# Nanobody edits against the UPF0102 protein DFR74_101721

The target was the bacterial UPF0102 protein DFR74_101721: MGDARRVADKQALGAYGEELAARYLVAAGMEIVARNWRCRYGELDLIARTSDTTAFVEVKTRTGFGFGTPAEAVTFAKQQRIRRLALLWLAEQDGPWRRIRFDVVSVLIIRGRQPEVRHLEAVF

The starting nanobody, numbered sequentially along its chain, was: QLQLVESGGGLVQAGGSLRLSCTASGSTFKMGWFRQGPGKEREFVAYISLSGTTTYYADSVKGRFTISRDNAKNTLYLQMNSLKSEDTAVYYCAAKDYGDIAIEVWGKGTRVTVSS

All structures and binding effects described here were computed, not measured.

## F29L

With F29L, the binder was expected to bind far less tightly than the starting design, which served as the first reference. Binder Phe29 had rested against Leu87 and Leu90, a hydrophobic patch on a target helix. The mutant could not be placed reliably on the target, so its contacts were unknown. Leucine is also hydrophobic, but it is smaller and branched, and it apparently could not stand in for the flat ring in this design. The edit was dropped.

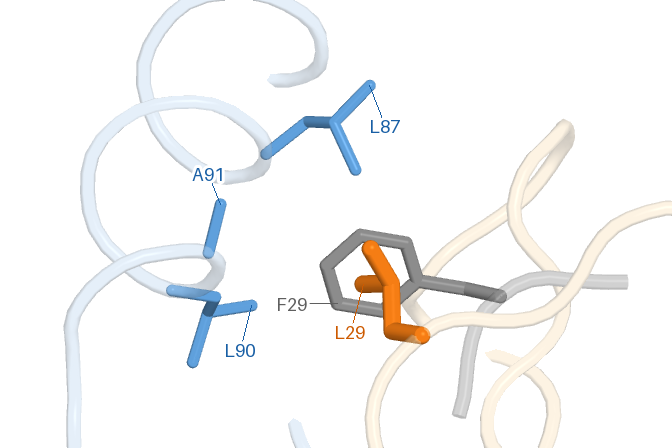
F29L beside target Leu87, Leu90 and Ala91, with the old side chain in gray, the new one in orange and target residues in blue. In every panel, a dashed line is a polar contact in that particular model; the text goes by what most predictions agree on, which may be fewer bonds.

## Y56T/D100W

For Y56T/D100W, the predicted verdict was a large loss. Binder Tyr56 had covered target loop residues Gly95 and Pro96, while binder Asp100 had formed a salt bridge with target Arg83. No dependable complex emerged. Losing the ring against the proline could have hurt, as could replacing a small charged group with a bulky one, but this pair did not separate the two.

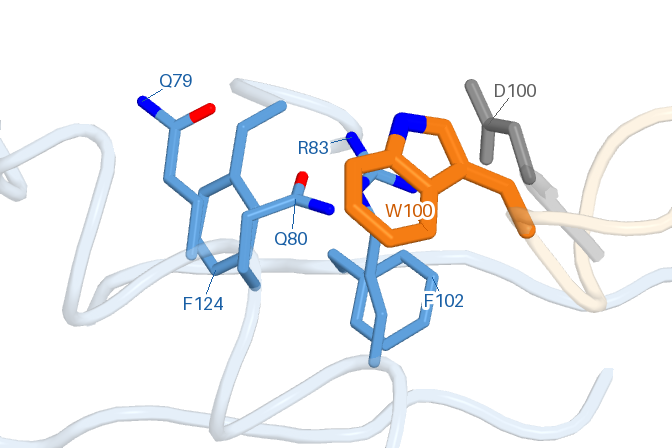
D100W overlaid on the reference pose, near target Gln79, Gln80, Arg83, Phe102 and Phe124.

## F29A/A102T

Modelled binding strength for F29A/A102T was far lower than for the reference. The first edit removed the ring that lay on target Leu87 and Leu90. The second put a branched, polar side chain where binder Ala102 had met target Phe102. The mutant's position was uncertain, and neither edit could be blamed individually.

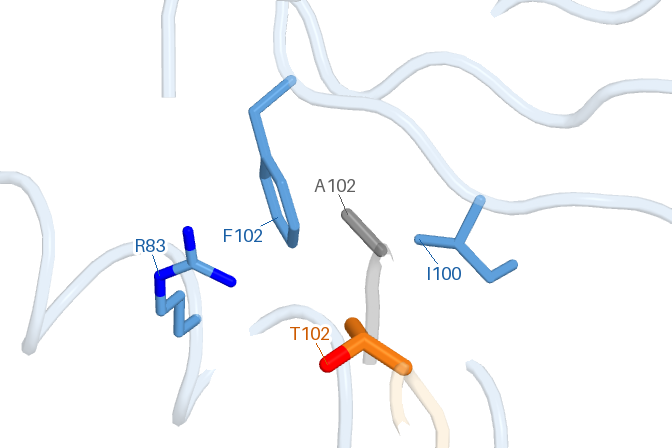
A102T with target Arg83, Ile100 and Phe102.

## F29W/K96M

Of the reference and the F29W/K96M mutant, the better predicted binder was the reference. Binder Lys96 had lain against target Trp97 and Ile100 and hydrogen-bonded to the backbone of target Arg98. Methionine keeps a long, flexible chain but cannot donate that bond. Tryptophan, meanwhile, enlarged the ring that had faced target Leu87 and Leu90. Without a trustworthy model of the complex, either change remained a possible cause.

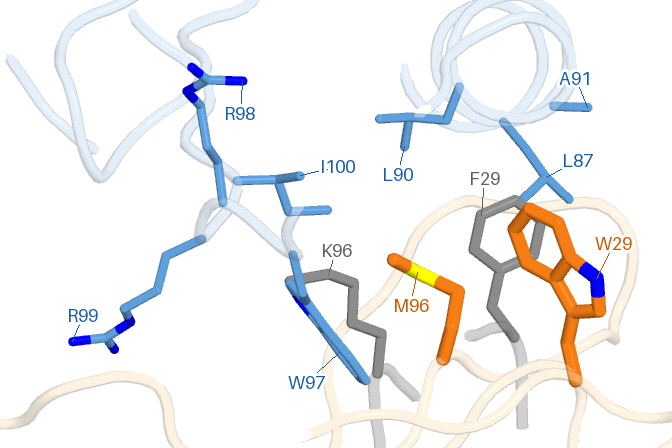
K96M and F29W among target Leu87, Leu90, Trp97, Arg98 and Ile100.

## Y98P

Predicted binding with Y98P worsened sharply. Binder Tyr98 had leaned on target Leu87, and the mutant found no convincing placement. Proline both removes the aromatic surface and restricts the backbone, so it may have cost that contact and also distorted the loop carrying binder Lys96 and Ile101.

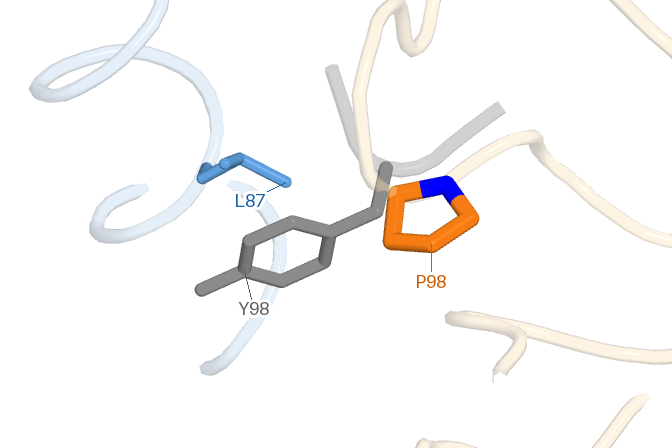
Y98P next to target Leu87.

## I101M/A102F

The binder bearing I101M/A102F was predicted to underperform the reference by a wide margin. Binder Ile101 had nestled between target helix residues Ala86, Leu87 and Leu90 and target strand residues Ile100 and Phe102. Binder Ala102 had touched that same phenylalanine. The new contacts could not be established, but a flexible methionine and a much larger neighbor may have fitted poorly. A hydrophobic site selects for shape as well as chemistry.

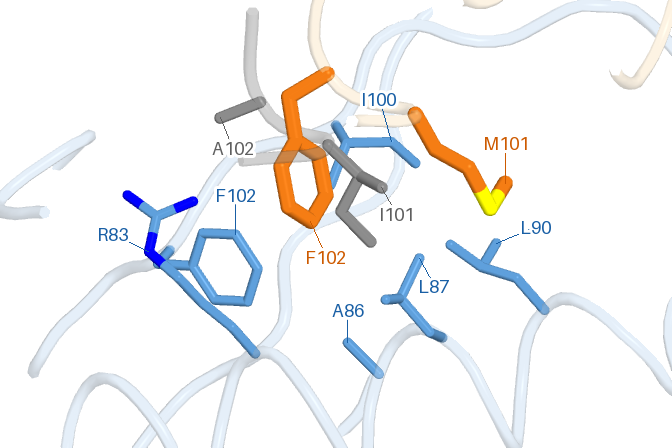
I101M and A102F with target Arg83, Ala86, Leu87, Leu90, Ile100 and Phe102.

## F29G/K96H

With F29G/K96H, the binder was expected to bind much less tightly, and its placement was unresolved. Glycine left no side chain to meet target Leu87 and Leu90. Histidine, shorter and stiffer than lysine, may have failed to reach the backbone of target Arg98. Their separate effects were unknown.

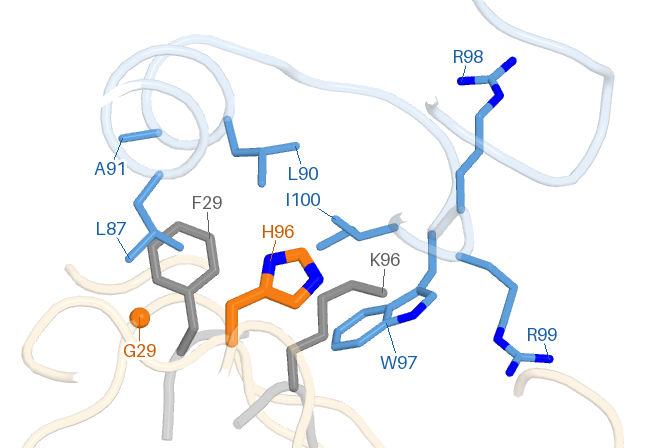
K96H and F29G near target Leu87, Leu90, Trp97, Arg98 and Ile100.

## G32S

The computed verdict on G32S was a large loss. Binder Gly32 had only grazed target Trp97, and the serine mutant gave no reliable complex. In the reference, that tryptophan was surrounded by binder Lys30, Phe34, Phe44, Tyr47, Ala94, Lys96 and Glu104. Glycine probably left room for its ring, showing how a residue with little contact can still matter.

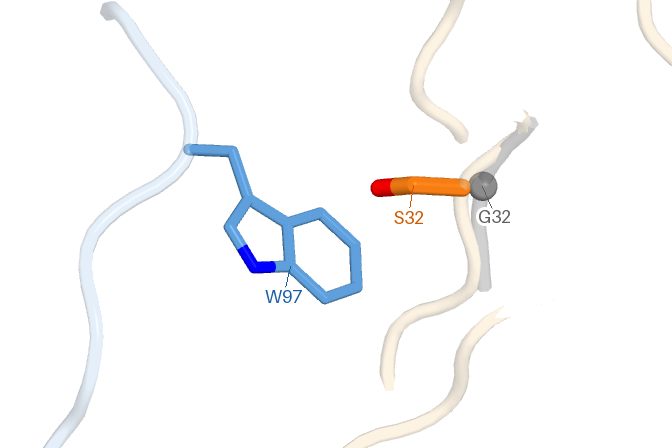
G32S overlaid on the reference pose, beside target Trp97.

## K96F

Predicted binding strength for K96F fell far below that of the reference. Its contacts could not be read with confidence. Phenylalanine could in principle offer hydrophobic surface to target Trp97 and Ile100, but it is broader than lysine and cannot donate a hydrogen bond to target Arg98. This single edit suggested that lysine's slender shape, its charged tip, or both were important.

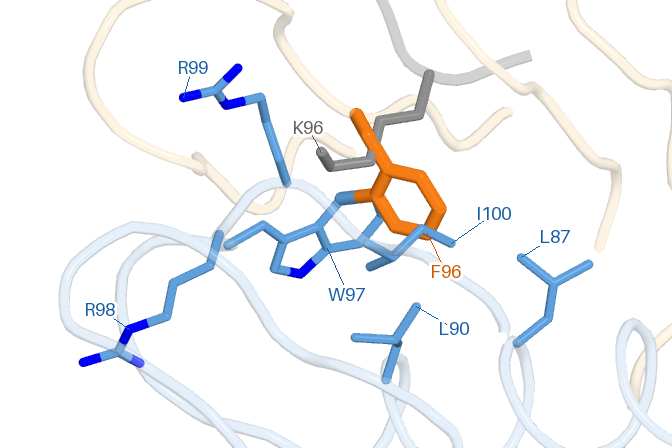
K96F with target Leu87, Leu90, Trp97, Arg98, Arg99 and Ile100.

## D100N

Between the reference, still the starting design, and D100N, the better predicted binder was the mutant. The salt bridge from binder Asp100 to target Arg83 gave way to a hydrogen bond and close contact between Asn100 and the same arginine. Asparagine is nearly the same size as aspartate but neutral, so it may have kept a polar interaction while costing less to remove from water. D100N was carried forward as the new reference.

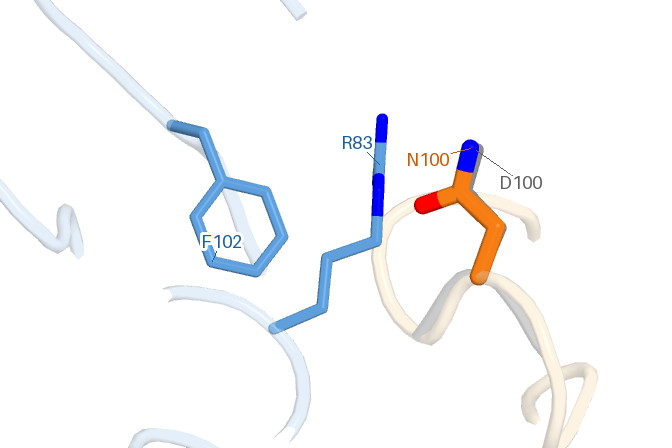
D100N beside target Arg83 and Phe102.

## Y98T

Computed binding with Y98T worsened greatly. Binder Tyr98 had sat against target Leu87, whereas Thr98 hardly reached it. As with proline earlier, the likely problem was that a short side chain could not cover the leucine as an aromatic ring did.

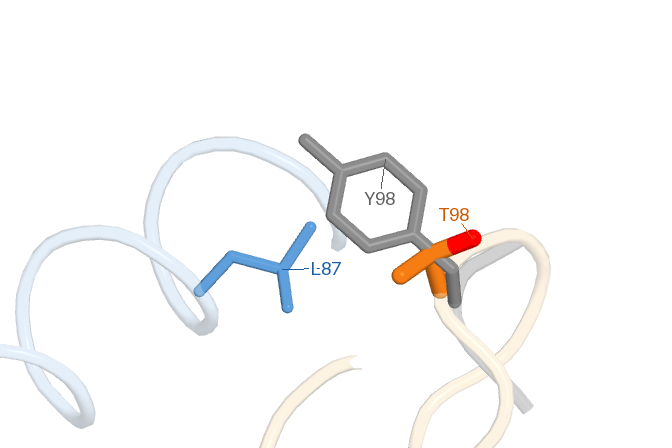
Y98T next to target Leu87.

## N100W

The binder bearing N100W fell far short of the reference in predicted binding. Binder Asn100 had hydrogen-bonded to target Arg83, and the tryptophan mutant had no well-defined placement. Both mutants carrying tryptophan here had fared badly, which suggested that the space beside the arginine suited a compact polar group.

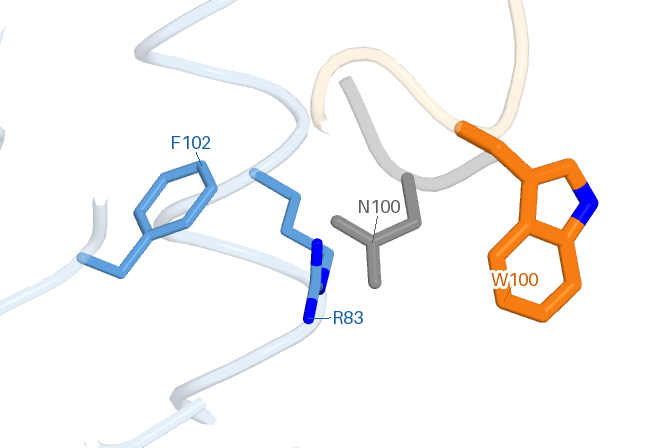
N100W beside target Arg83 and Phe102.

## Y56I/Y98M

With Y56I/Y98M, the binder was expected to hold the target far more weakly. The edits removed one ring from target Gly95 and Pro96 and another from target Leu87, and the resulting complex was uncertain. The loss fitted a preference for an aromatic residue at binder position 98. Tyr56 was never changed alone, so its importance was less clear.

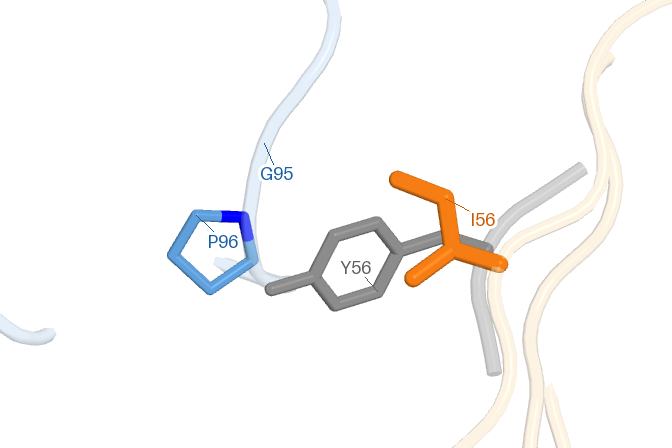
Y56I with target Gly95 and Pro96.

## F29M/I101V

For F29M/I101V, the prediction was a heavy loss. Binder Phe29 and Ile101 had both touched target Leu87 and Leu90, with Ile101 also reaching Ala86, Ile100 and Phe102 of the target. Valine, one carbon smaller, may have underfilled that hollow, and methionine may have replaced the ring poorly. No credible complex was available to distinguish these possibilities.

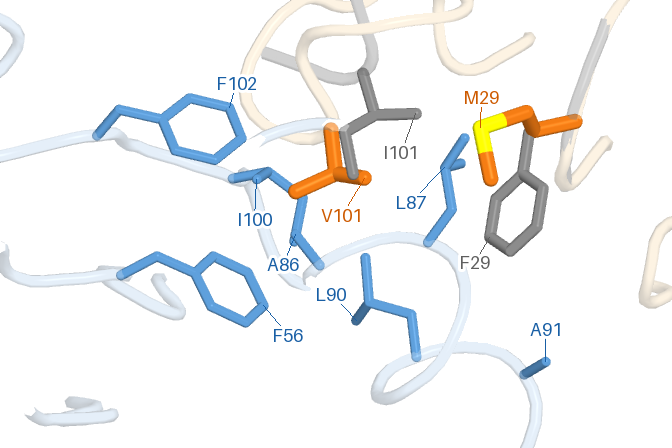
I101V and F29M overlaid on the reference pose, among target Phe56, Ala86, Leu87, Leu90, Ile100 and Phe102.

## Y47V

Modelled binding strength for Y47V was higher than for the reference. Binder Tyr47 had contacted target Gly95, Pro96 and Trp97 and hydrogen-bonded to the Gly95 backbone. Val47 kept only the Trp97 contact, while binder Thr54 newly met target Asp94. The smaller side chain may have let the target loop settle differently against the nanobody, outweighing the lost hydrogen bond. The reference became Y47V/D100N.

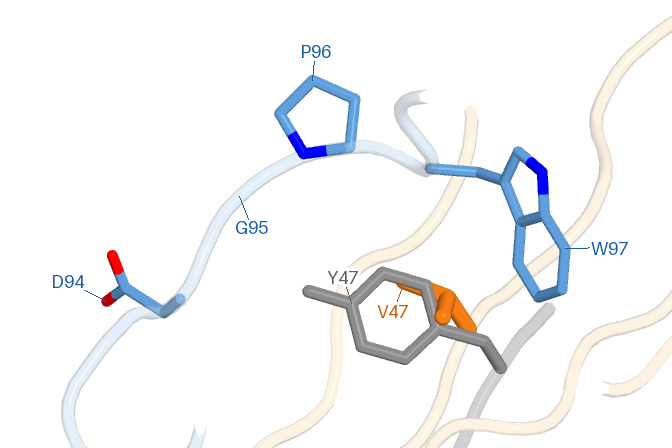
Y47V with target Asp94, Gly95, Pro96 and Trp97.

## K96I

Of the reference and K96I, the reference was by far the better predicted binder. The mutant could not be positioned with any certainty. Short, branched isoleucine could not reproduce lysine's hydrogen bond to the target Arg98 backbone, and may have fitted less well along target Trp97 and Ile100. Every mutant lacking Lys96 had lost ground, consistent with a need for both its reach and its polar tip.

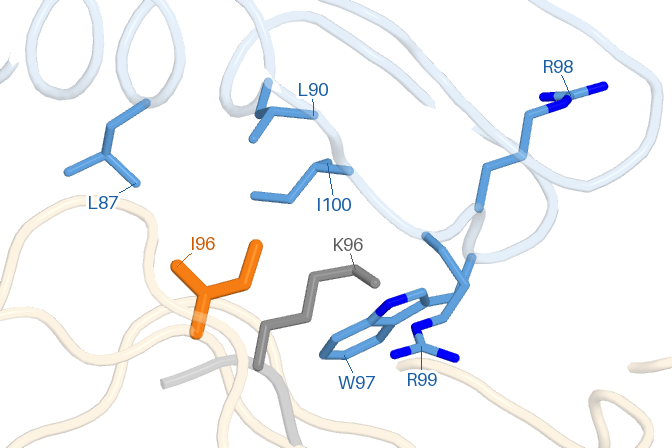
K96I with target Leu87, Leu90, Trp97, Arg98, Arg99 and Ile100.

## F29A/T54I

Predicted binding with F29A/T54I improved, and both edits joined the reference. Binder Ile54 kept threonine's contact with target Asp94 and also reached target Glu92. Binder Ala29 gave up target Leu90 and only brushed Leu87, but binder Lys30 and Lys96 now touched Leu90, and Ile101 regained its earlier contact there. Binder Asn100 lost its hydrogen bond to target Arg83.

The interface seemed to have shifted, with other side chains covering part of the patch vacated by the ring. Neither edit was tried alone, so neither could take the credit. All earlier mutants replacing Phe29, including one with alanine, had done worse, suggesting that the value of this ring depended on the rest of the binder.

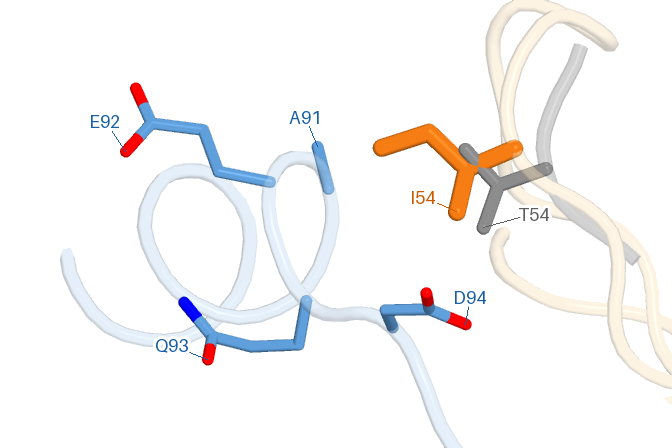
T54I beside target Ala91, Glu92, Gln93 and Asp94.

## Y98W

The binder bearing Y98W was predicted to perform about like the reference. Binder Trp98 lay against target Leu87 as tyrosine had. Together with the proline and threonine results, this suggested that an aromatic face mattered, while a larger one added little. Tyr98 was retained.

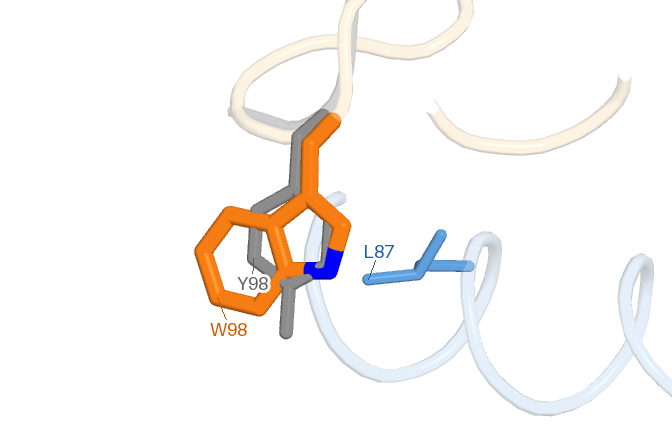
Y98W next to target Leu87.

## The design carrying F29A/Y47V/T54I/D100N

The best design overall carried F29A/Y47V/T54I/D100N. It was predicted to bind far better than the start, and its interface was modelled with confidence.

Its sequence was: QLQLVESGGGLVQAGGSLRLSCTASGSTAKMGWFRQGPGKEREFVAVISLSGTITYYADSVKGRFTISRDNAKNTLYLQMNSLKSEDTAVYYCAAKDYGNIAIEVWGKGTRVTVSS

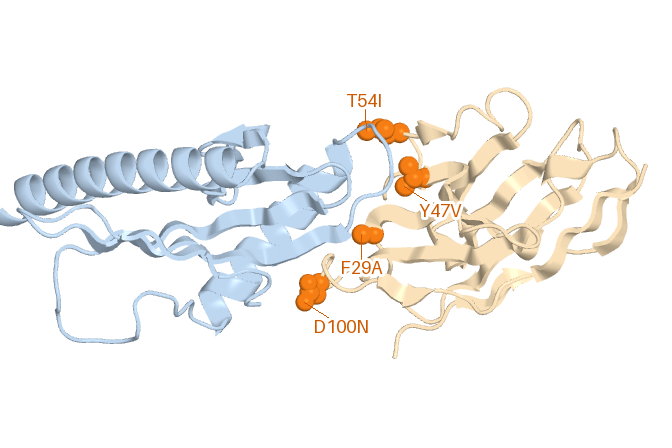
The final complex, with the target in pale blue, the binder in pale orange and side chains differing from the start as orange spheres.

## What this target wanted from a binder

The predictions favored a binder that enclosed target loop residue Trp97. Binder Phe34, Phe44, Val47 and Ala94 supplied hydrophobic surface, Lys30 lay alongside, Glu104 provided a hydrogen bond, and Gly32 probably left the necessary room. Lysine was favored at binder position 96, where it touched target Leu90, Trp97 and Ile100 and bonded to the Arg98 backbone.

On the target's helix and strands, the predictions favored isoleucine at binder position 101 to fill the hydrophobic hollow, with a small alanine at 102, although these were only varied in paired edits. They also favored tyrosine or tryptophan at binder position 98 against target Leu87, and a compact, neutral asparagine at 100 beside target Arg83. Along the target's Glu92 to Pro96 stretch, the best design used binder Ile54 and Tyr56, though neither contribution was isolated.

The predictions argued against replacing binder Lys96, adding a side chain at 32, removing the ring at 98 or putting tryptophan at 100. Binder Phe29 was given up successfully only alongside T54I, in a design already carrying Y47V/D100N, so the predictions supported a small residue there only in that setting.